Design review of a minibinder against an HTH lysR-type domain

The site on this bacterial HTH lysR-type domain-containing protein is a long, mostly helical surface where hydrophobic side chains lie among charged and polar ones. A binder has to cover the former without burying the latter away from water or a partner.

Target sequence: MNLAQINYFLALCEAGTFTGAAAICGISQQSLSAAIRRLEHELGRPLFNRGRPVRLSPLGEAVKPHFDAILREIDKVHQLSSEHITHSGNDQGREADPSDGVTCARR

Starting design, a two-helix minibinder of 64 residues: MSEEELKELKKYIDEALKTFQKHLIELKKIVKKYNGGGSKRVIKFLKRILKDFIELKIEVMKNA

Folding the sequences together gives this model.
């Protein structure tokens, strides 16, 4: 599990379609769908119901506001940390996250 | 970094920690309700991120 999976979940909530969410995140629809399936596997239940438009499941509705708030706080702190800690210009020595699924926020 | 900027950074990190902890508690309740406590990996992951926030706060305090 990683932050990208949660970011993609929230992008899908906003866009209402897998294609639209993939465009927001700058990844393929296949990568977005795979990331959502991995997150659903980690939670043990679907986050979205099948059909058109894409709709949140009961679990999806319950977790969405908390995932949204947590990612907002992460983004705020990362922005400030970047300004404070990375005086040498970047973070090459840290987790240099090599994940194929680049988060919409990127880190 | 000026004292004003450092004071604002400390306040901001403290508020972020409180908000994160609040929503993590709610997520733990939701995961337990829907999965009967089976999906501990999500909670473990988010707890690790919270620990990183605490370590960042400590690092900021050292550099003040």

All structures and outcomes here came from structure prediction rather than measurement, and real binding may differ. Each round edited the binder, working from the best design so far.

Round 1 changed L to Y at positions 24 and 27, giving a much poorer predicted binder. In the binder's first helix, L27 had rested against target V63, H66 and F67, while L24 only grazed target I70. The variant could not be placed reliably. Tyrosine may have been too bulky or polar here, though neither edit was tested alone.

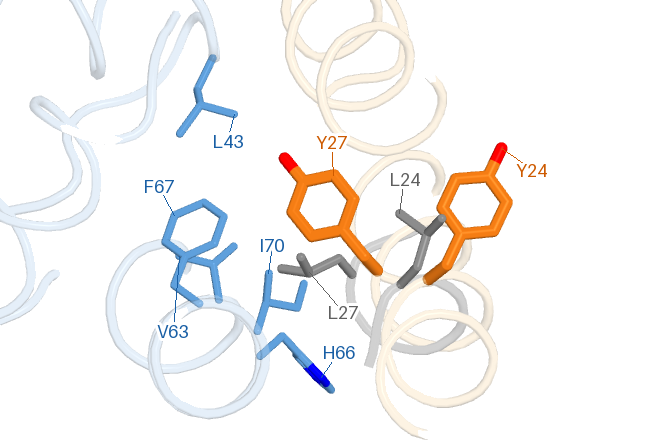
L to Y at positions 24 and 27, with old side chains gray, new ones orange, and target L43, V63, H66, F67 and I70 blue. These views use one predicted model apiece and draw its polar contacts as dashes; the description keeps to bonds found in a majority of the models.

Round 2, L to R at position 27 with S to L at position 39, was expected to hurt badly. No dependable binding arrangement emerged. Arginine brought a charge to a largely hydrophobic patch, and leucine lacked the hydroxyl of the binder's loop residue S39, which had hydrogen-bonded to the backbone of target E42. Either could have been responsible.

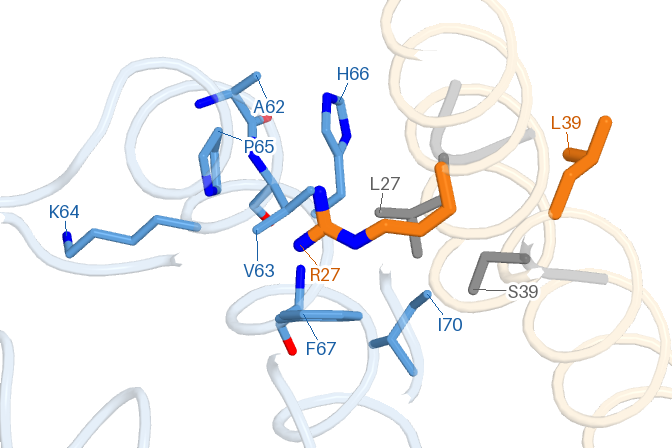
L to R at position 27 and S to L at position 39, overlaid on the earlier pose, with target V63, H66, F67 and I70.

In round 3, F to W at position 20 and F to Y at position 45 made a poorer predicted binder. Tryptophan kept the contacts with target I70 and I74. In the second helix, tyrosine stayed against target M1 and N2, traded L3 for I6 and hydrogen-bonded to the N2 backbone. Contacts also appeared elsewhere, so the interface offered no clear reason for the decline.

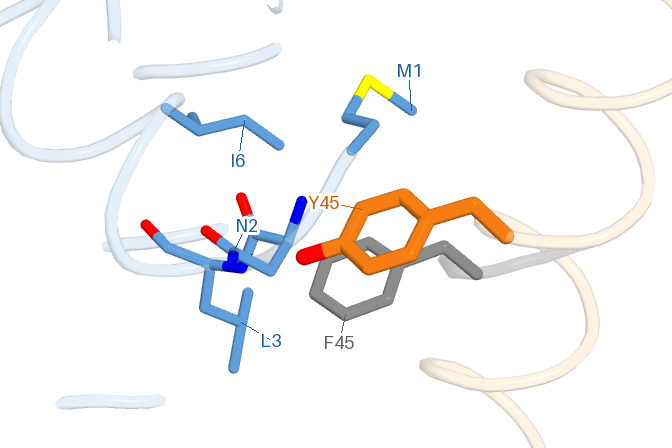
F to Y at position 45, beside target M1, N2, L3 and I6.

Round 4 changed F to I at position 45, which was expected to help and was carried forward. The side chain left target N2 and L3, kept M1 and reached E42. Binder V42 lost target M1 and E42, but binder L24 and L27 settled against target I70, and binder F20 met target E73. The smaller residue may have let the first helix seat more closely.

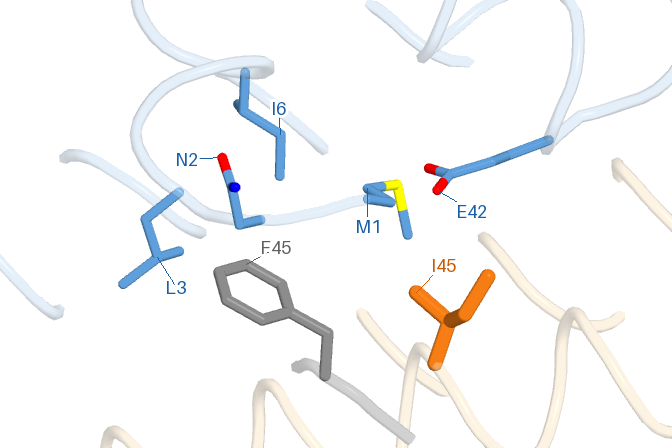
F to I at position 45, with target M1, N2, L3 and E42.

Round 5 paired Y to E at position 12 with F to A at position 53, and the result was a far poorer predicted binder. Binder Y12 had covered target K76 and L80, and binder F53 had covered target E73, I74 and V77. Without these rings the placement became uncertain, plausibly because too much nonpolar surface was gone.

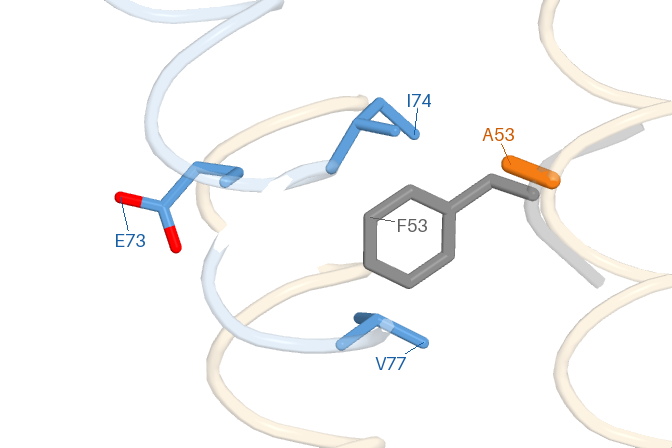
F to A at position 53, facing target E73, I74 and V77.

In round 6, H to Y at position 23 and V to T at position 60 were expected to hurt greatly. Binder H23 had hydrogen-bonded to target H66 while touching A69 and I70, and binder V60 had lain against target S81. No convincing complex was predicted. Disrupting the histidine pair was a possible cause, but the edits were not separated.

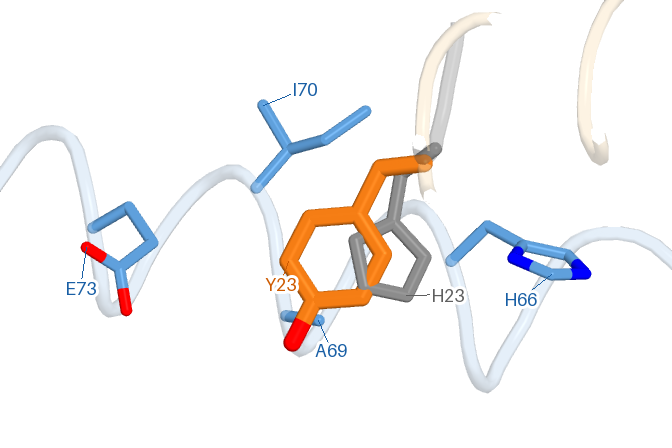
H to Y at position 23, near target H66, A69, I70 and E73.

Round 7, K to G at position 44, produced a much poorer predicted binder. Neither residue touched the target consistently, yet the distant binder L56 lost target I74. Glycine tends to destabilize helices, so it may have loosened the second one.

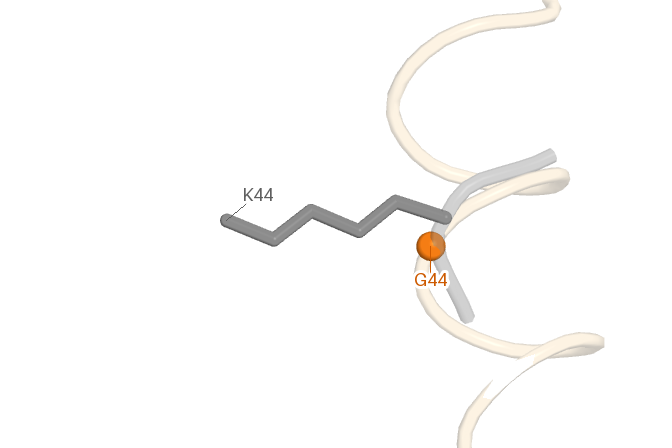
K to G at position 44, with no target residue near enough to draw.

Round 8 changed L to F at position 56 and was expected to hurt considerably. Leucine had fitted against target I74, V77 and H78, whereas the ring missed I74. Binder L24 and L27 also came off target I70, and binder Y34 no longer leaned on target R45, suggesting that the added bulk shifted the whole binder.

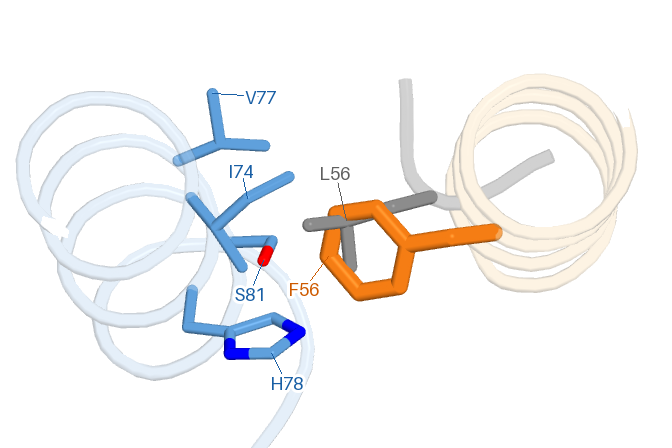
L to F at position 56, with target I74, V77, H78 and S81.

Round 9 combined F to M at position 20 with Y to L at position 34, yielding a far poorer predicted binder. Binder F20 had contacted target I70 and E73. Binder Y34 had sat against target R45, P58 and L59, with backbone-mediated hydrogen bonds to R45 and P58. The variant had no reliable placement, perhaps because an aliphatic chain could not replace one or both rings.

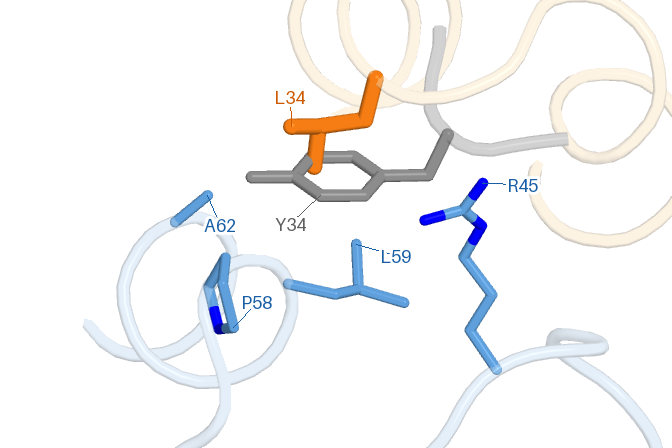
Y to L at position 34, beside target R45, P58, L59 and A62.

In round 10, Y to R at position 34 was expected to hurt severely. This edit alone left the complex uncertain. The nonpolar surface of target P58 and L59 probably suited a ring better than a flexible, charged chain.

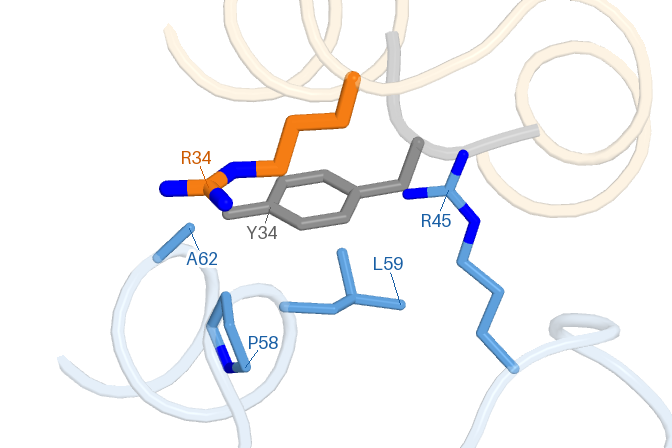
Y to R at position 34, beside target R45, P58, L59 and A62.

Round 11 changed L to V at position 24, making a much poorer predicted binder. Leucine had reached target I70, but valine held no lasting contact. Binder F20 also lost target E73, and binder Y34 its hydrogen bond to target P58. Valine's shorter reach and weaker preference for helices may both have mattered.

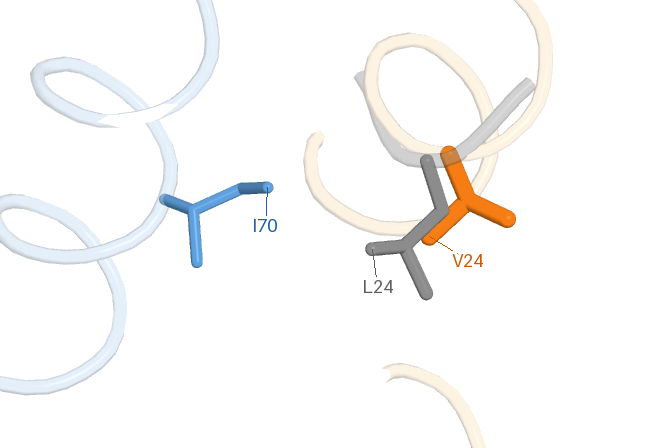
L to V at position 24, opposite target I70.

Round 12, F to W at position 53, was expected to hurt substantially. Tryptophan kept target I74 and V77 but lost E73. Binder F20 also left target E73, and binder L24 and L27 left target I70. As in round 8, a larger residue on the second helix seemed to displace the first.

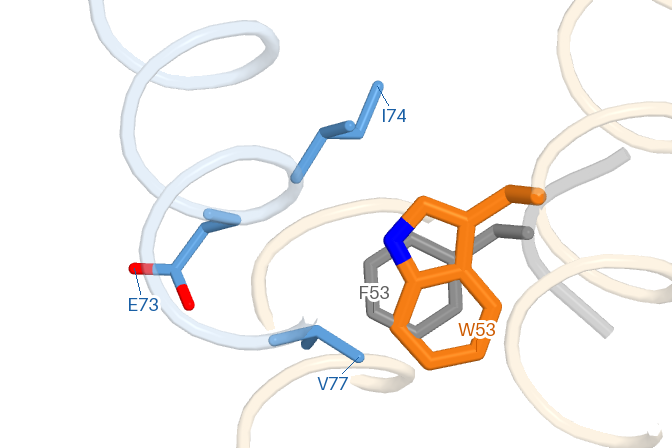
F to W at position 53, facing target E73, I74 and V77.

In round 13, L to N at position 56 gave a far poorer predicted binder. Asparagine only brushed target I74, V77 and H78, and the first helix lost contacts with target I70 and E73, although binder N63 gained target I85. Together with round 8, this suggested that the position needed both leucine's shape and its hydrophobicity.

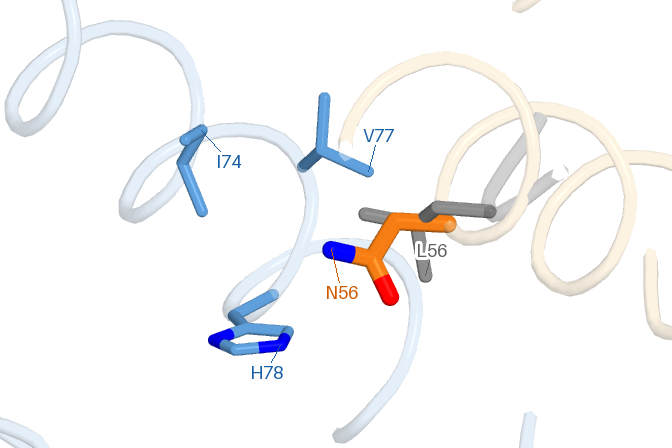
L to N at position 56, with target I74, V77 and H78.

Round 14 changed Y to F at position 34 and D to E at position 52. The pair was expected to help, and both edits were kept. Phenylalanine retained the backbone hydrogen bond to target R45 and contact with P58 and L59. It gave up the P58 hydrogen bond and its packing against R45, but gained target A62. The longer glutamate reached target L3, where aspartate had made no consistent contact, and binder R48 formed a salt bridge with target E42. Neither edit could be credited alone.

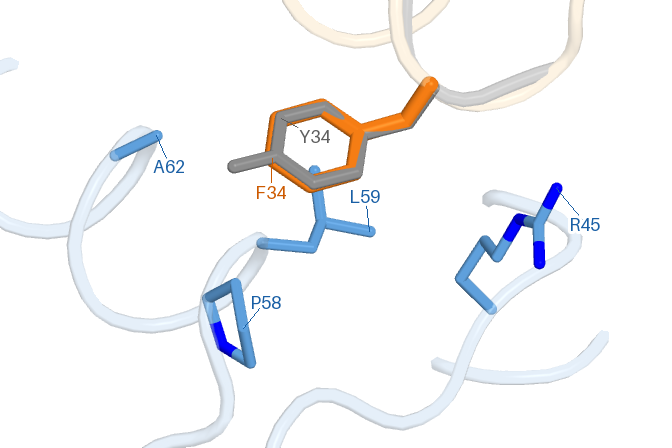
Y to F at position 34, beside target R45, P58, L59 and A62.

Round 15 changed I to F at position 45, giving a better predicted binder that became the best design so far. Isoleucine had touched target M1 and E42. The restored ring lay against target N2, L39, E42 and L43, a different seat from its original one on M1, N2 and L3. Binder R41 and V42 gained target E42 and L43, respectively. Since this reversed round 4, the preferred residue apparently depended on the round 14 edits.

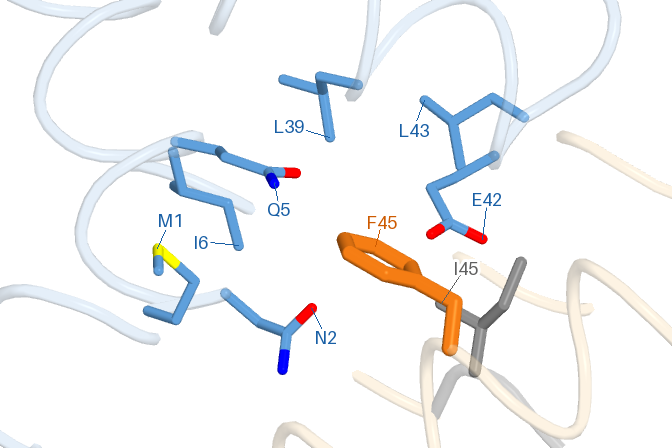
I to F at position 45, with target M1, N2, L39, E42 and L43.

Round 16, E to D at position 8, left predicted binding about unchanged and was not kept. The edit preserved the charge, and neither side chain steadily engaged the target.

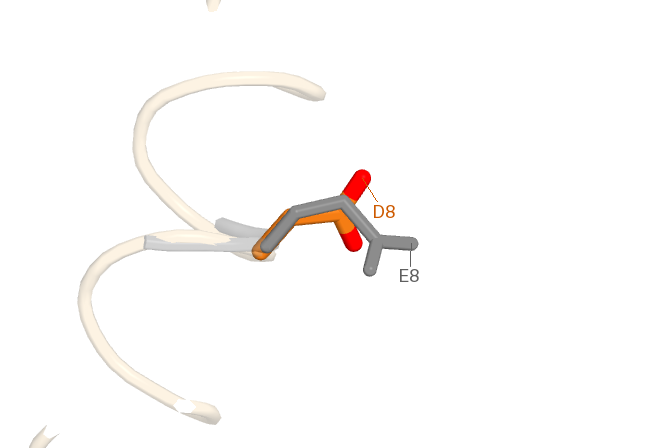
E to D at position 8, with no target residue within drawing range.

The best design overall came from round 15. It was a far better predicted binder than the start, with a confidently modelled interface, yet differed only by Y to F at position 34 and D to E at position 52.

Final sequence: MSEEELKELKKYIDEALKTFQKHLIELKKIVKKFNGGGSKRVIKFLKRILKEFIELKIEVMKNA

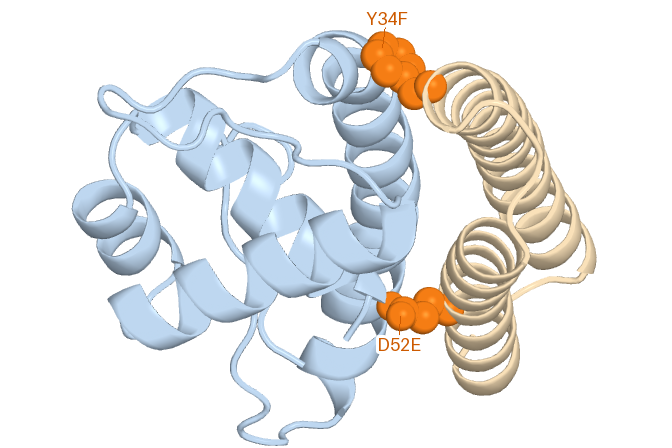
The final complex, with the target pale blue, the binder pale orange, and the changed binder side chains F34 and E52 as orange spheres.

The predictions favored a closely fitted hydrophobic face: binder F20, L24 and L27 along target V63, F67 and I70, and binder F53 and L56 over target I74 and V77. They favored a ring at position 34 against target P58 and L59 and, once binder F34 and E52 were present, phenylalanine at position 45 against target L39 and L43. Polar contacts accompanied these, with binder H23 bonding to target H66, binder R48 and E52 to target N2, and R48 also pairing with target E42. The predictions argued against extra bulk at positions 53 and 56, a shorter branched chain at 24, arginine at 34, a polar residue at 56, and glycine at 44, even though that helix position made no steady contact with the target.